# Side-chain changes in a nanobody against a Gemmataceae CoA-binding protein

The target is a CoA-binding domain-containing protein from Gemmataceae, possibly represented here by a single domain.

Target sequence: MAQPTIAIIGASADRAKFSNKAIRAYLKAGYTVYPVHPTATTIEGLTVYPNVAALPVSQLDRASLYLPPAIGVTVLPDLAKLQIGELYLNPGADGPEVIAKAQELGLNALQACSLIAAGFHDDPDA

Starting nanobody: QVQLQESGGGLVQAGGSLRLSCAASGSPLKFFFTGWYRQAPGKQREFVAISDDEDAEYAGSVKGRFTISRDNAKNTVYLQMNSLEPEDTAVYYCNVYTPSQHYWGQGTQVTVSA

In silico complex, binder last:
């Protein structure tokens, strides 16, 4: 049986960062997790992909954005090339330009915390 | 049901400081992500800060000047705002992320004069 899939865009190796907490939460929730970061190679023992175009899949159940709006808006065209169930625009990534572009591209964008969506309301290791 | 009430806003000169408070009732804040957003006249609401009980993240424009914190015994979240600039003028809203829904306060006005 295939596990559900999520891409964490703006991943971080810093365990105090919410994008790192999300990686750990989704691993605990039984997801296959694809971290995306331009220069890191390994985060939480997972292979990191340098950009969305490099992801080894054509579809994702979820994508979760942890980028400042000016950067996050530039990633959306590549996400739109995938079949994505839900796109989470987390606090800090949920700028109006990102929301507007996601709507334009037909992405199913939600202004929501992807940690909450995984069933965690604090640090998954706390 | 969570109810949130902000206070501590006001008029301050550039370079000054204010501390905003957000008192919560209905549920303990200790178990939830809490945050601050702001809305300047004619602009859309924008992110300021988010925290859980241990860690916090900030918008780039406020990092190093603003600090989010909480007092779980008083069920209150705070935003300490230092080195205020006229561009910080806005209505500030606290919010709480719970499994059932996202709660917002009524807002408190902060005005920073040159």
């Amino acid at each position: 049986m295939a596990q559900p899939t999520i891409a964490i865009i703006g991943a971080s190796a810093d365990r105090a960062k919410f994008s790192n907490k999300a990686i750990r939460a989704y691993l605990k929730a039984g997801y296959t997790v694809y971290p995306v970061h331009p220069t890191a190679t390994t985060i939480e023992g997972l292979t990191v992909y340098p950009n969305v175009a490099a992801l080894p899949v054509s579809q994702l159940d979820r994508a979760s954005l942890y980028l400042p709006p000016a950067i996050g808006v530039t990633v959306l065209p590549d996400l739109a090339k995938l079949q994505i169930g839900e796109l989470y625009l987390n606090p800090g990534a949920d700028g109006p330009e990102v929301i507007a572009k996601a709507q334009e591209l037909g992405l199913n964008a939600l202004q929501a915390c992807s940690l909450i969506a995984a069933g965690f309301h604090d640090d998954p290791d706390a | 049901q969570v109810q949130l009430q902000e206070s501590g806003g006001g008029l301050v000169q550039a370079g000054g400081s204010l501390r905003l408070s957000c008192a919560a009732s209905g549920s303990p804040l200790k178990f939830f992500f809490t945050g601050w957003y702001r809305q300047a006249p004619g602009k859309q609401r924008e992110f300021v800060a988010i925290s859980d009980d241990e860690d916090a993240e900030y918008a780039g424009s406020v990092k190093g000047r603003f600090t989010i914190s909480r007092d779980n015994a008083k069920n209150t979240v705070y935003l300490q705002m230092n080195s205020l600039e006229p561009e910080d003028t806005a209505v500030y809203y606290c919010n709480v992320y719970t499994p059932s829904q996202h709660y917002w306060g009524q807002g408190t006005q902060v005005t920073v004069s040159a």

The site combines helices and loops. At the outset, the target's Phe18 and Lys21 face the nanobody's CDR2, its Pro91, Gly92, Asp94 and Pro96 meet the framework, and its Cys113, Ile116 and His121 lie against CDR1. Numbering is sequential along each chain and follows no antibody scheme.

Nothing here has been tested at the bench: structures and effects on binding are all model predictions. Each trial changes the best nanobody so far, the incumbent, and is compared with it.

## Trial 1. Positions 52 and 99

Changing aspartate 52 to tryptophan and proline 99 to valine is expected to reduce affinity sharply. In CDR2, Asp52 forms a salt bridge with the target's Lys21 and rests on Phe18, while Pro99 in CDR3 lies against the target's His121. The variant cannot be placed reliably, so lost charge pairing and added bulk are only plausible causes. The starting design stays.

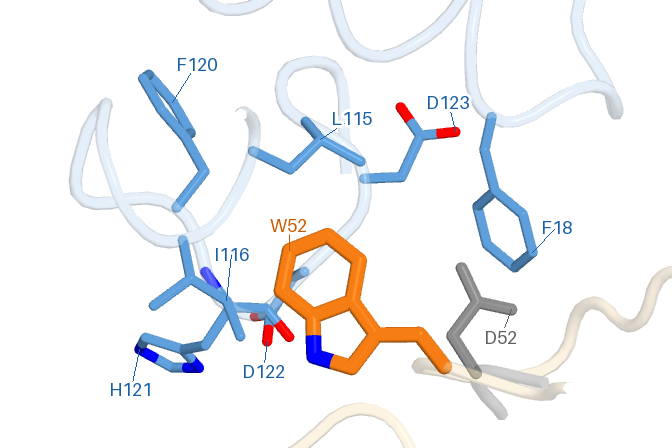
Aspartate 52 to tryptophan near the target's Phe18, His121 and Asp122, with the old side chain gray, the new one orange and target residues blue. Only one of the repeated predictions is pictured each time, with dashes for its possible hydrogen bonds; the text goes by what most predictions agree on, which may be fewer bonds.

## Trial 2. Positions 97 and 98

With tyrosine 97 to arginine and threonine 98 to serine, both in CDR3, computed binding goes down steeply. Tyr97 covers the target's Pro91, whereas Thr98 only grazes Ile116. No dependable complex emerges, though giving up an aromatic ring against proline seems the likelier cost. Neither change is kept.

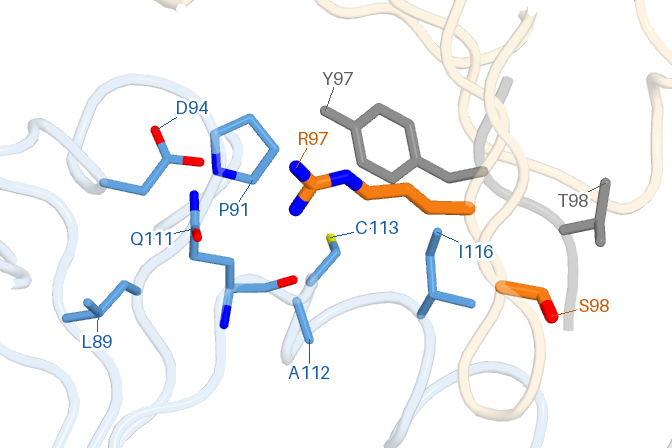
Tyrosine 97 to arginine and threonine 98 to serine, with the target's Pro91, Asp94 and Ile116.

## Trial 3. Positions 33 and 99

Phenylalanine 33 to leucine, together with proline 99 to arginine, scores far above the incumbent. In CDR1, Leu33 retains the target's Phe18, Cys113 and Ile116 but releases Leu115, His121 and Asp122. Arg99 leaves the target's His121 and merely brushes Ile116, and the binder's Phe32 also loses His121.

The binder's Glu54 and Asp55 no longer lie close to the target's Asp123. A better fit for the smaller leucine and relief of this repulsion may both contribute. Both changes carry forward.

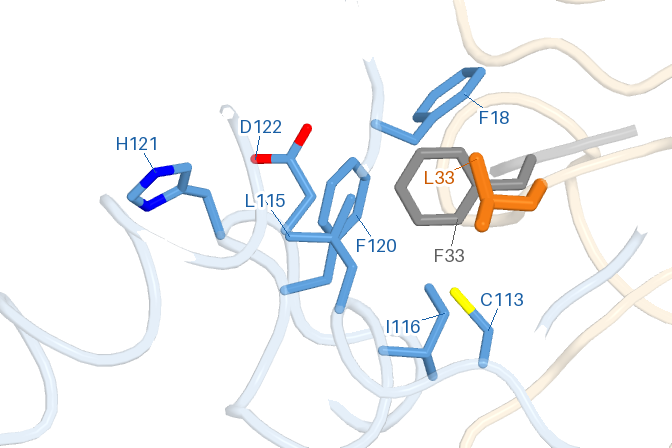
Phenylalanine 33 to leucine among the target's Phe18, Cys113, Ile116 and His121.

## Trial 4. Positions 32 and 33

A variant carrying phenylalanine 32 to glycine and leucine 33 to serine is predicted to bind much worse. Phe32 now rests on the target's Pro124, and Leu33 on the patch around Phe18 and Ile116. The variant has no trustworthy pose, perhaps because CDR1 loses so much nonpolar surface. The incumbent stands.

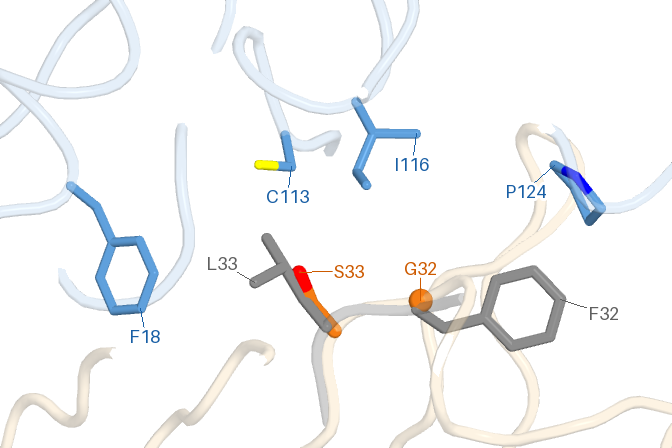
Phenylalanine 32 to glycine and leucine 33 to serine, laid onto the earlier pose beside the target's Phe18, Cys113, Ile116 and Pro124.

## Trial 5. Positions 55 and 102

Aspartate 55 to serine and histidine 102 to arginine are together expected to enhance affinity. In CDR2, Ser55 replaces a salt bridge to the target's Lys21 with a hydrogen bond, also bonds to the Ala16 backbone and touches Phe18. In CDR3, Arg102 exchanges histidine's hydrogen bond to the target's Gln111 backbone for a salt bridge with Asp94.

The binder's Tyr97 also gains the target's Ala112 and Cys113. A small hydroxyl and a long cation each appear suited to these surroundings, although their shares cannot be separated. Both enter the incumbent.

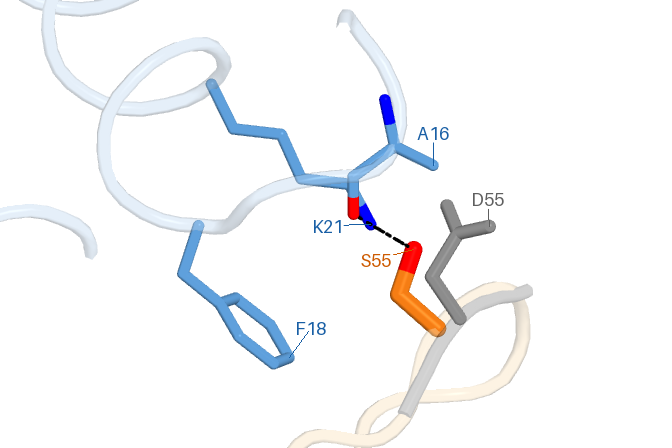
Aspartate 55 to serine beside the target's Ala16, Phe18 and Lys21.

## Trial 6. Positions 51 and 57

Computed binding goes down when serine 51 to valine accompanies glutamate 57 to methionine in CDR2. Position 51 has little contact with the target either way. Met57 still lies against the target's Phe18 but loses glutamate's hydrogen bond to that residue's backbone, the clearest candidate for the decline. Both are discarded.

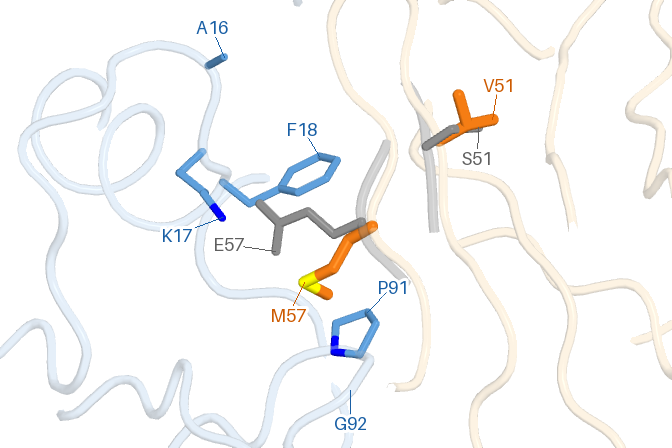
Serine 51 to valine and glutamate 57 to methionine, with the target's Lys17, Phe18 and Pro91.

## Trial 7. Positions 97 and 98

The pairing of tyrosine 97 to glutamine with threonine 98 to arginine is predicted to be very harmful. The pose shifts, and Gln97 meets the target's Ile116 instead of Pro91, Ala112 and Cys113. Arg98 approaches the target's Asp122 and Asp123 without forming a salt bridge. The tyrosine ring may help hold the nanobody in register, and the incumbent is retained.

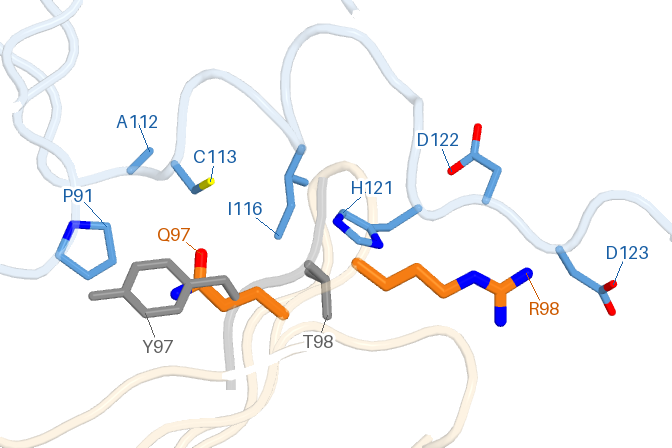
Tyrosine 97 to glutamine and threonine 98 to arginine, with the target's Pro91, Cys113, Ile116 and Asp123.

## Trial 8. Positions 32 and 102

Phenylalanine 32 to leucine with arginine 102 to glutamine leaves computed binding about level. Leu32 keeps the target's Pro124 and adds Asp122, while Gln102 loses the salt bridge to the target's Asp94 and only skims Gln111. A gain may offset a loss, or both effects may be small. The incumbent is unchanged.

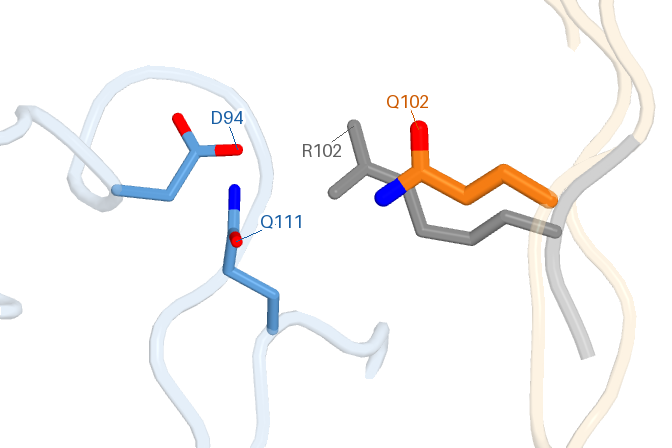
Arginine 102 to glutamine near the target's Asp94 and Gln111.

## Trial 9. Positions 98 and 102

Combining threonine 98 to arginine with arginine 102 to glutamine scores below the incumbent. Where threonine makes only glancing contact, Arg98 forms salt bridges with the target's Asp123 and Asp125. Gln102 bonds to the target's Gln111 backbone but gives up Asp94. Charge pairs near the target's chain end may be too exposed to repay that loss, and neither change survives.

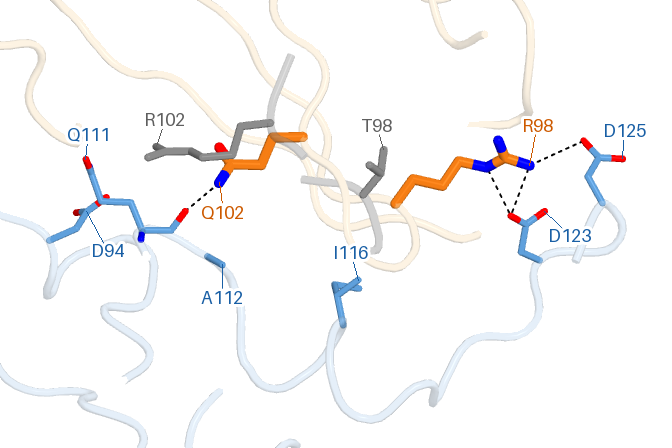
Threonine 98 to arginine and arginine 102 to glutamine, with the target's Asp94, Gln111, Asp123 and Asp125.

## Trial 10. Positions 97 and 98

Tyrosine 97 to arginine, this time with threonine 98 to methionine, is expected to reduce affinity greatly. Arg97 keeps the target's Pro91 and gains a salt bridge to Asp94, yet loses Ala112 and Cys113. Met98 scarcely reaches the target. As with glutamine, a flexible polar chain seems a poor substitute for the ring, though position 98 changes alongside it each time. The pair is dropped.

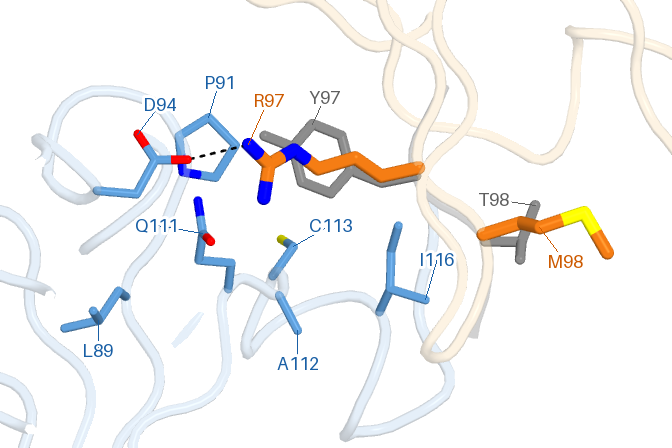
Tyrosine 97 to arginine and threonine 98 to methionine, with the target's Pro91, Asp94, Ala112 and Cys113.

## Trial 11. Positions 57 and 103

With glutamate 57 to proline and tyrosine 103 to phenylalanine, the nanobody is predicted to bind far worse. Like methionine, Pro57 touches the target's Phe18 without the backbone hydrogen bond, and it may also distort CDR2. In CDR3, Phe103 loses tyrosine's faint contact with the target's Asp125. The contacts alone do not explain so large a fall. Both are set aside.

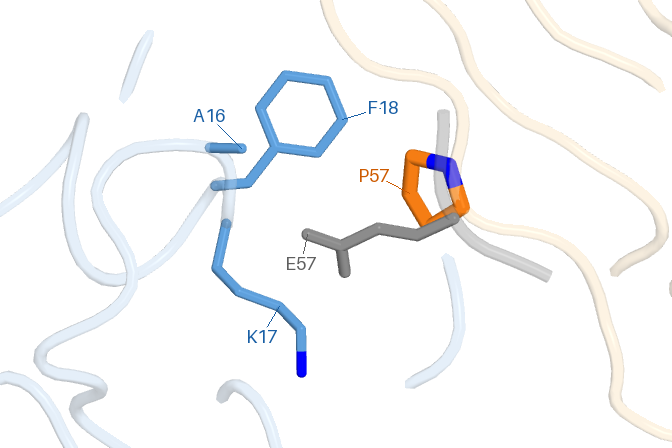
Glutamate 57 to proline beside the target's Ala16, Lys17 and Phe18.

## Trial 12. Positions 31 and 32

Phenylalanine 31 to arginine and phenylalanine 32 to leucine are jointly predicted to be helpful. Phe31 hardly engages the target, whereas Arg31 lies along the target's Asp122, forming a salt bridge and a hydrogen bond between backbones. Leu32 again covers the target's Asp122 and Pro124.

Elsewhere, the binder's Val2 reaches the target's Pro124, and the binder's Asp52 bonds to the target's His121. CDR1 seems now to complement this acidic loop in both charge and shape. The variant becomes the incumbent.

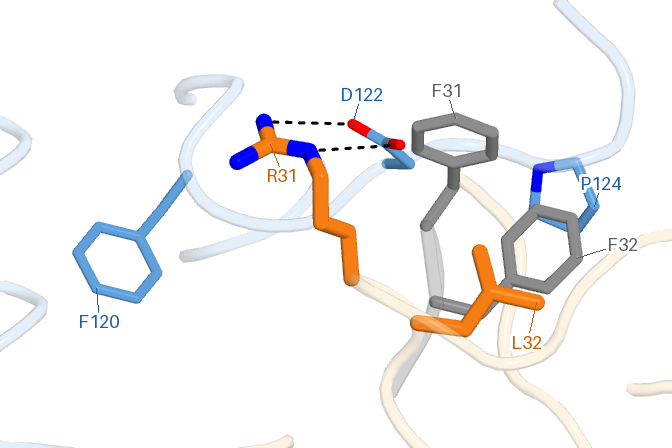
Phenylalanine 31 to arginine and phenylalanine 32 to leucine, with the target's Phe120, Asp122 and Pro124.

## Trial 13. Positions 52 and 102

Aspartate 52 to tyrosine plus arginine 102 to lysine scores far below the incumbent. Lys102 preserves the salt bridge to the target's Asp94, though not the contact with Gln111. Tyr52 gains packing on the target's Leu115 and Asp122 but forfeits the polar links to Lys21 and His121, and the binder's Arg31 loses its backbone bond to the target's Asp122. As with tryptophan, a large ring may crowd a place suited to a small acid. Neither is adopted.

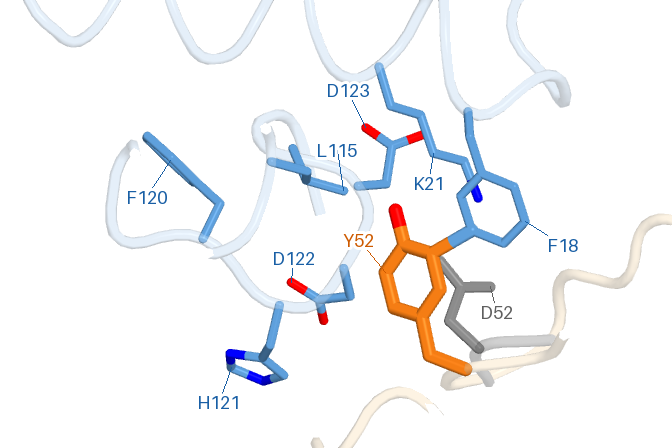
Aspartate 52 to tyrosine among the target's Phe18, Lys21, His121 and Asp122.

## Trial 14. Positions 33 and 99

Computed binding goes down heavily with leucine 33 to tyrosine and arginine 99 to phenylalanine. In the incumbent, Leu33 sits against the target's Phe18, Cys113, Ile116 and His121. Arg99, despite nearing the target's like-charged Arg62, now bonds to the target's Ala117 backbone and, through its own backbone, to Asp123. No reliable pose is found, so crowding at 33 and lost bonding at 99 remain conjectures. The incumbent holds.

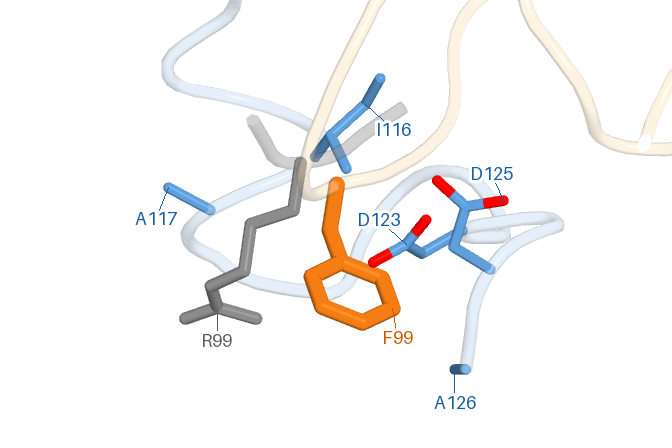
Arginine 99 to phenylalanine, laid onto the earlier pose near the target's Ile116, Ala117 and Asp123.

## Trial 15. Positions 31 and 33

Changing arginine 31 to histidine and leucine 33 to glutamine is predicted to be harmful. His31 bonds to the target's His121 instead of Asp122, and the binder's Val2 and Leu32 come away from the target's Pro124. Gln33 keeps most of leucine's neighbours but sets a polar amide against a largely nonpolar patch. Either could account for the decline, and both are rejected.

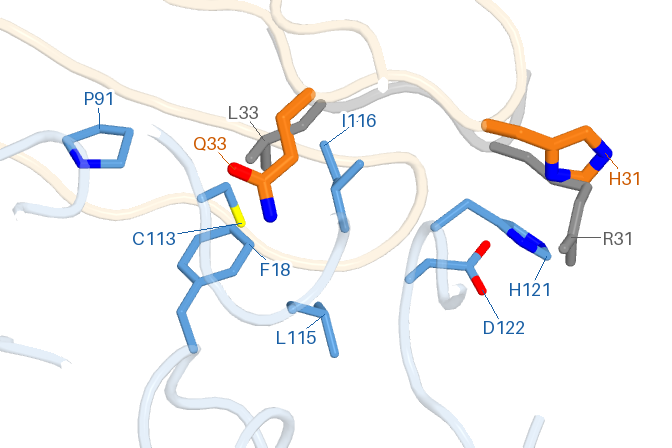
Arginine 31 to histidine and leucine 33 to glutamine, with the target's Phe18, Ile116, His121 and Asp122.

## Trial 16. Positions 31 and 54

Arginine 31 to lysine with glutamate 54 to tyrosine is expected to reduce affinity. Although still positive, Lys31 only grazes the target's Asp122, and the packing on Pro124 again disappears. In CDR2, Tyr54 gains the target's Asp122, Asp123 and Ala126. Arginine's broad guanidinium group may matter beyond its charge, or the tyrosine may displace the loop. The incumbent remains.

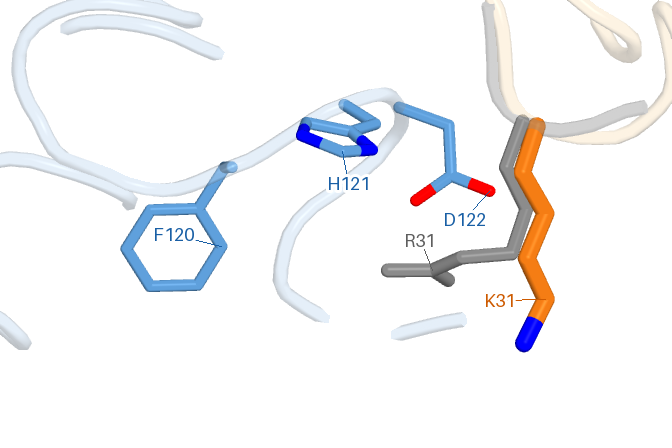
Arginine 31 to lysine near the target's Phe120, His121 and Asp122.

## Trial 17. Positions 98 and 102

Applied to the present incumbent, threonine 98 to arginine with arginine 102 to glutamine is predicted to bind much worse. Thr98 now nestles against the target's Pro124 and Asp125, and Arg98 keeps only weak contact with this loop. Gln102 loses the target's Asp94, while the binder's Arg31 loses its backbone bond and packing with the target's Asp122. The pair costs more than in trial 9, perhaps because it now disturbs a closer fit. It is not kept.

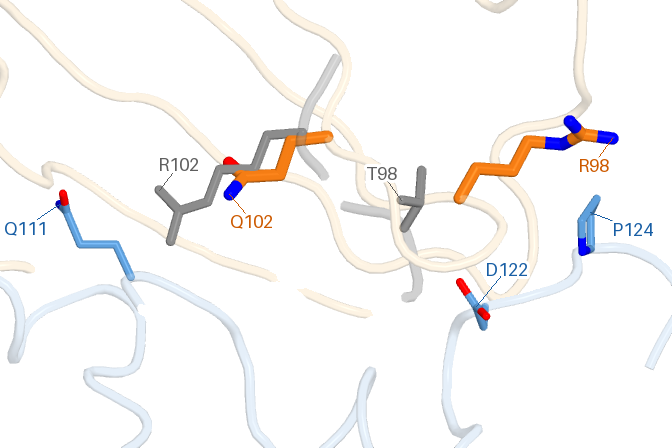
Threonine 98 to arginine and arginine 102 to glutamine, with the old binder laid onto the new pose near the target's Gln111, Asp122 and Pro124.

## The resulting design and what the predictions favor

The best design is that of trial 12, which is predicted to bind far better than the start and has a confidently modelled interface. It carries Arg31, Leu32, Leu33, Ser55, Arg99 and Arg102.

Final nanobody: QVQLQESGGGLVQAGGSLRLSCAASGSPLKRLLTGWYRQAPGKQREFVAISDDESAEYAGSVKGRFTISRDNAKNTVYLQMNSLEPEDTAVYYCNVYTRSQRYWGQGTQVTVSA

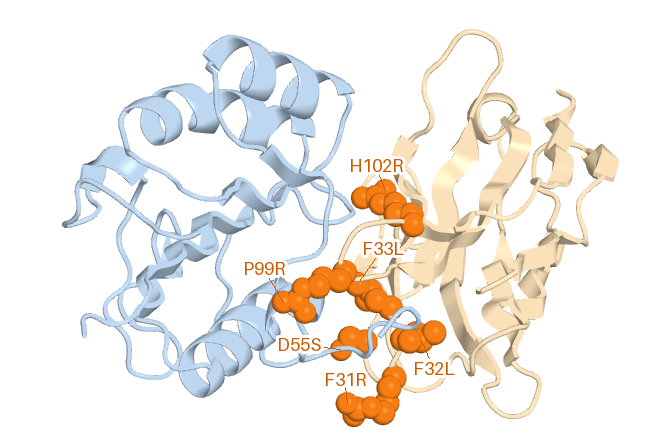
The final complex, with the target pale blue, the binder pale orange and side chains that differ from the start as orange spheres.

Because the changes come in pairs, preferences at single positions are inferences. At the centre, the predictions favor a medium-sized aliphatic residue at binder position 33 against the target's Phe18, Cys113 and Ile116, and tyrosine at 97 over the target's Pro91. In CDR2 they favor a small acid at 52 for the target's Lys21 and His121, serine at 55 for Ala16 and Lys21, and glutamate at 57 for the Phe18 backbone.

The target's acidic residues appear best met by arginine at binder position 31 for Asp122 and at 102 for Asp94. Leucine at 32 and a compact threonine at 98 fit against the target's Pro124, with arginine at 99 bonding to the Ala117 backbone. The framework's Tyr37, Gln44 and Phe47 contact the target from Pro91 to Pro96 but are never varied.

The predictions argue against aromatic bulk at 52, large rings or polar groups at 33, flexible polar chains at 97, loss of the hydrogen bond at 57, and new salt bridges gained at the expense of established contacts.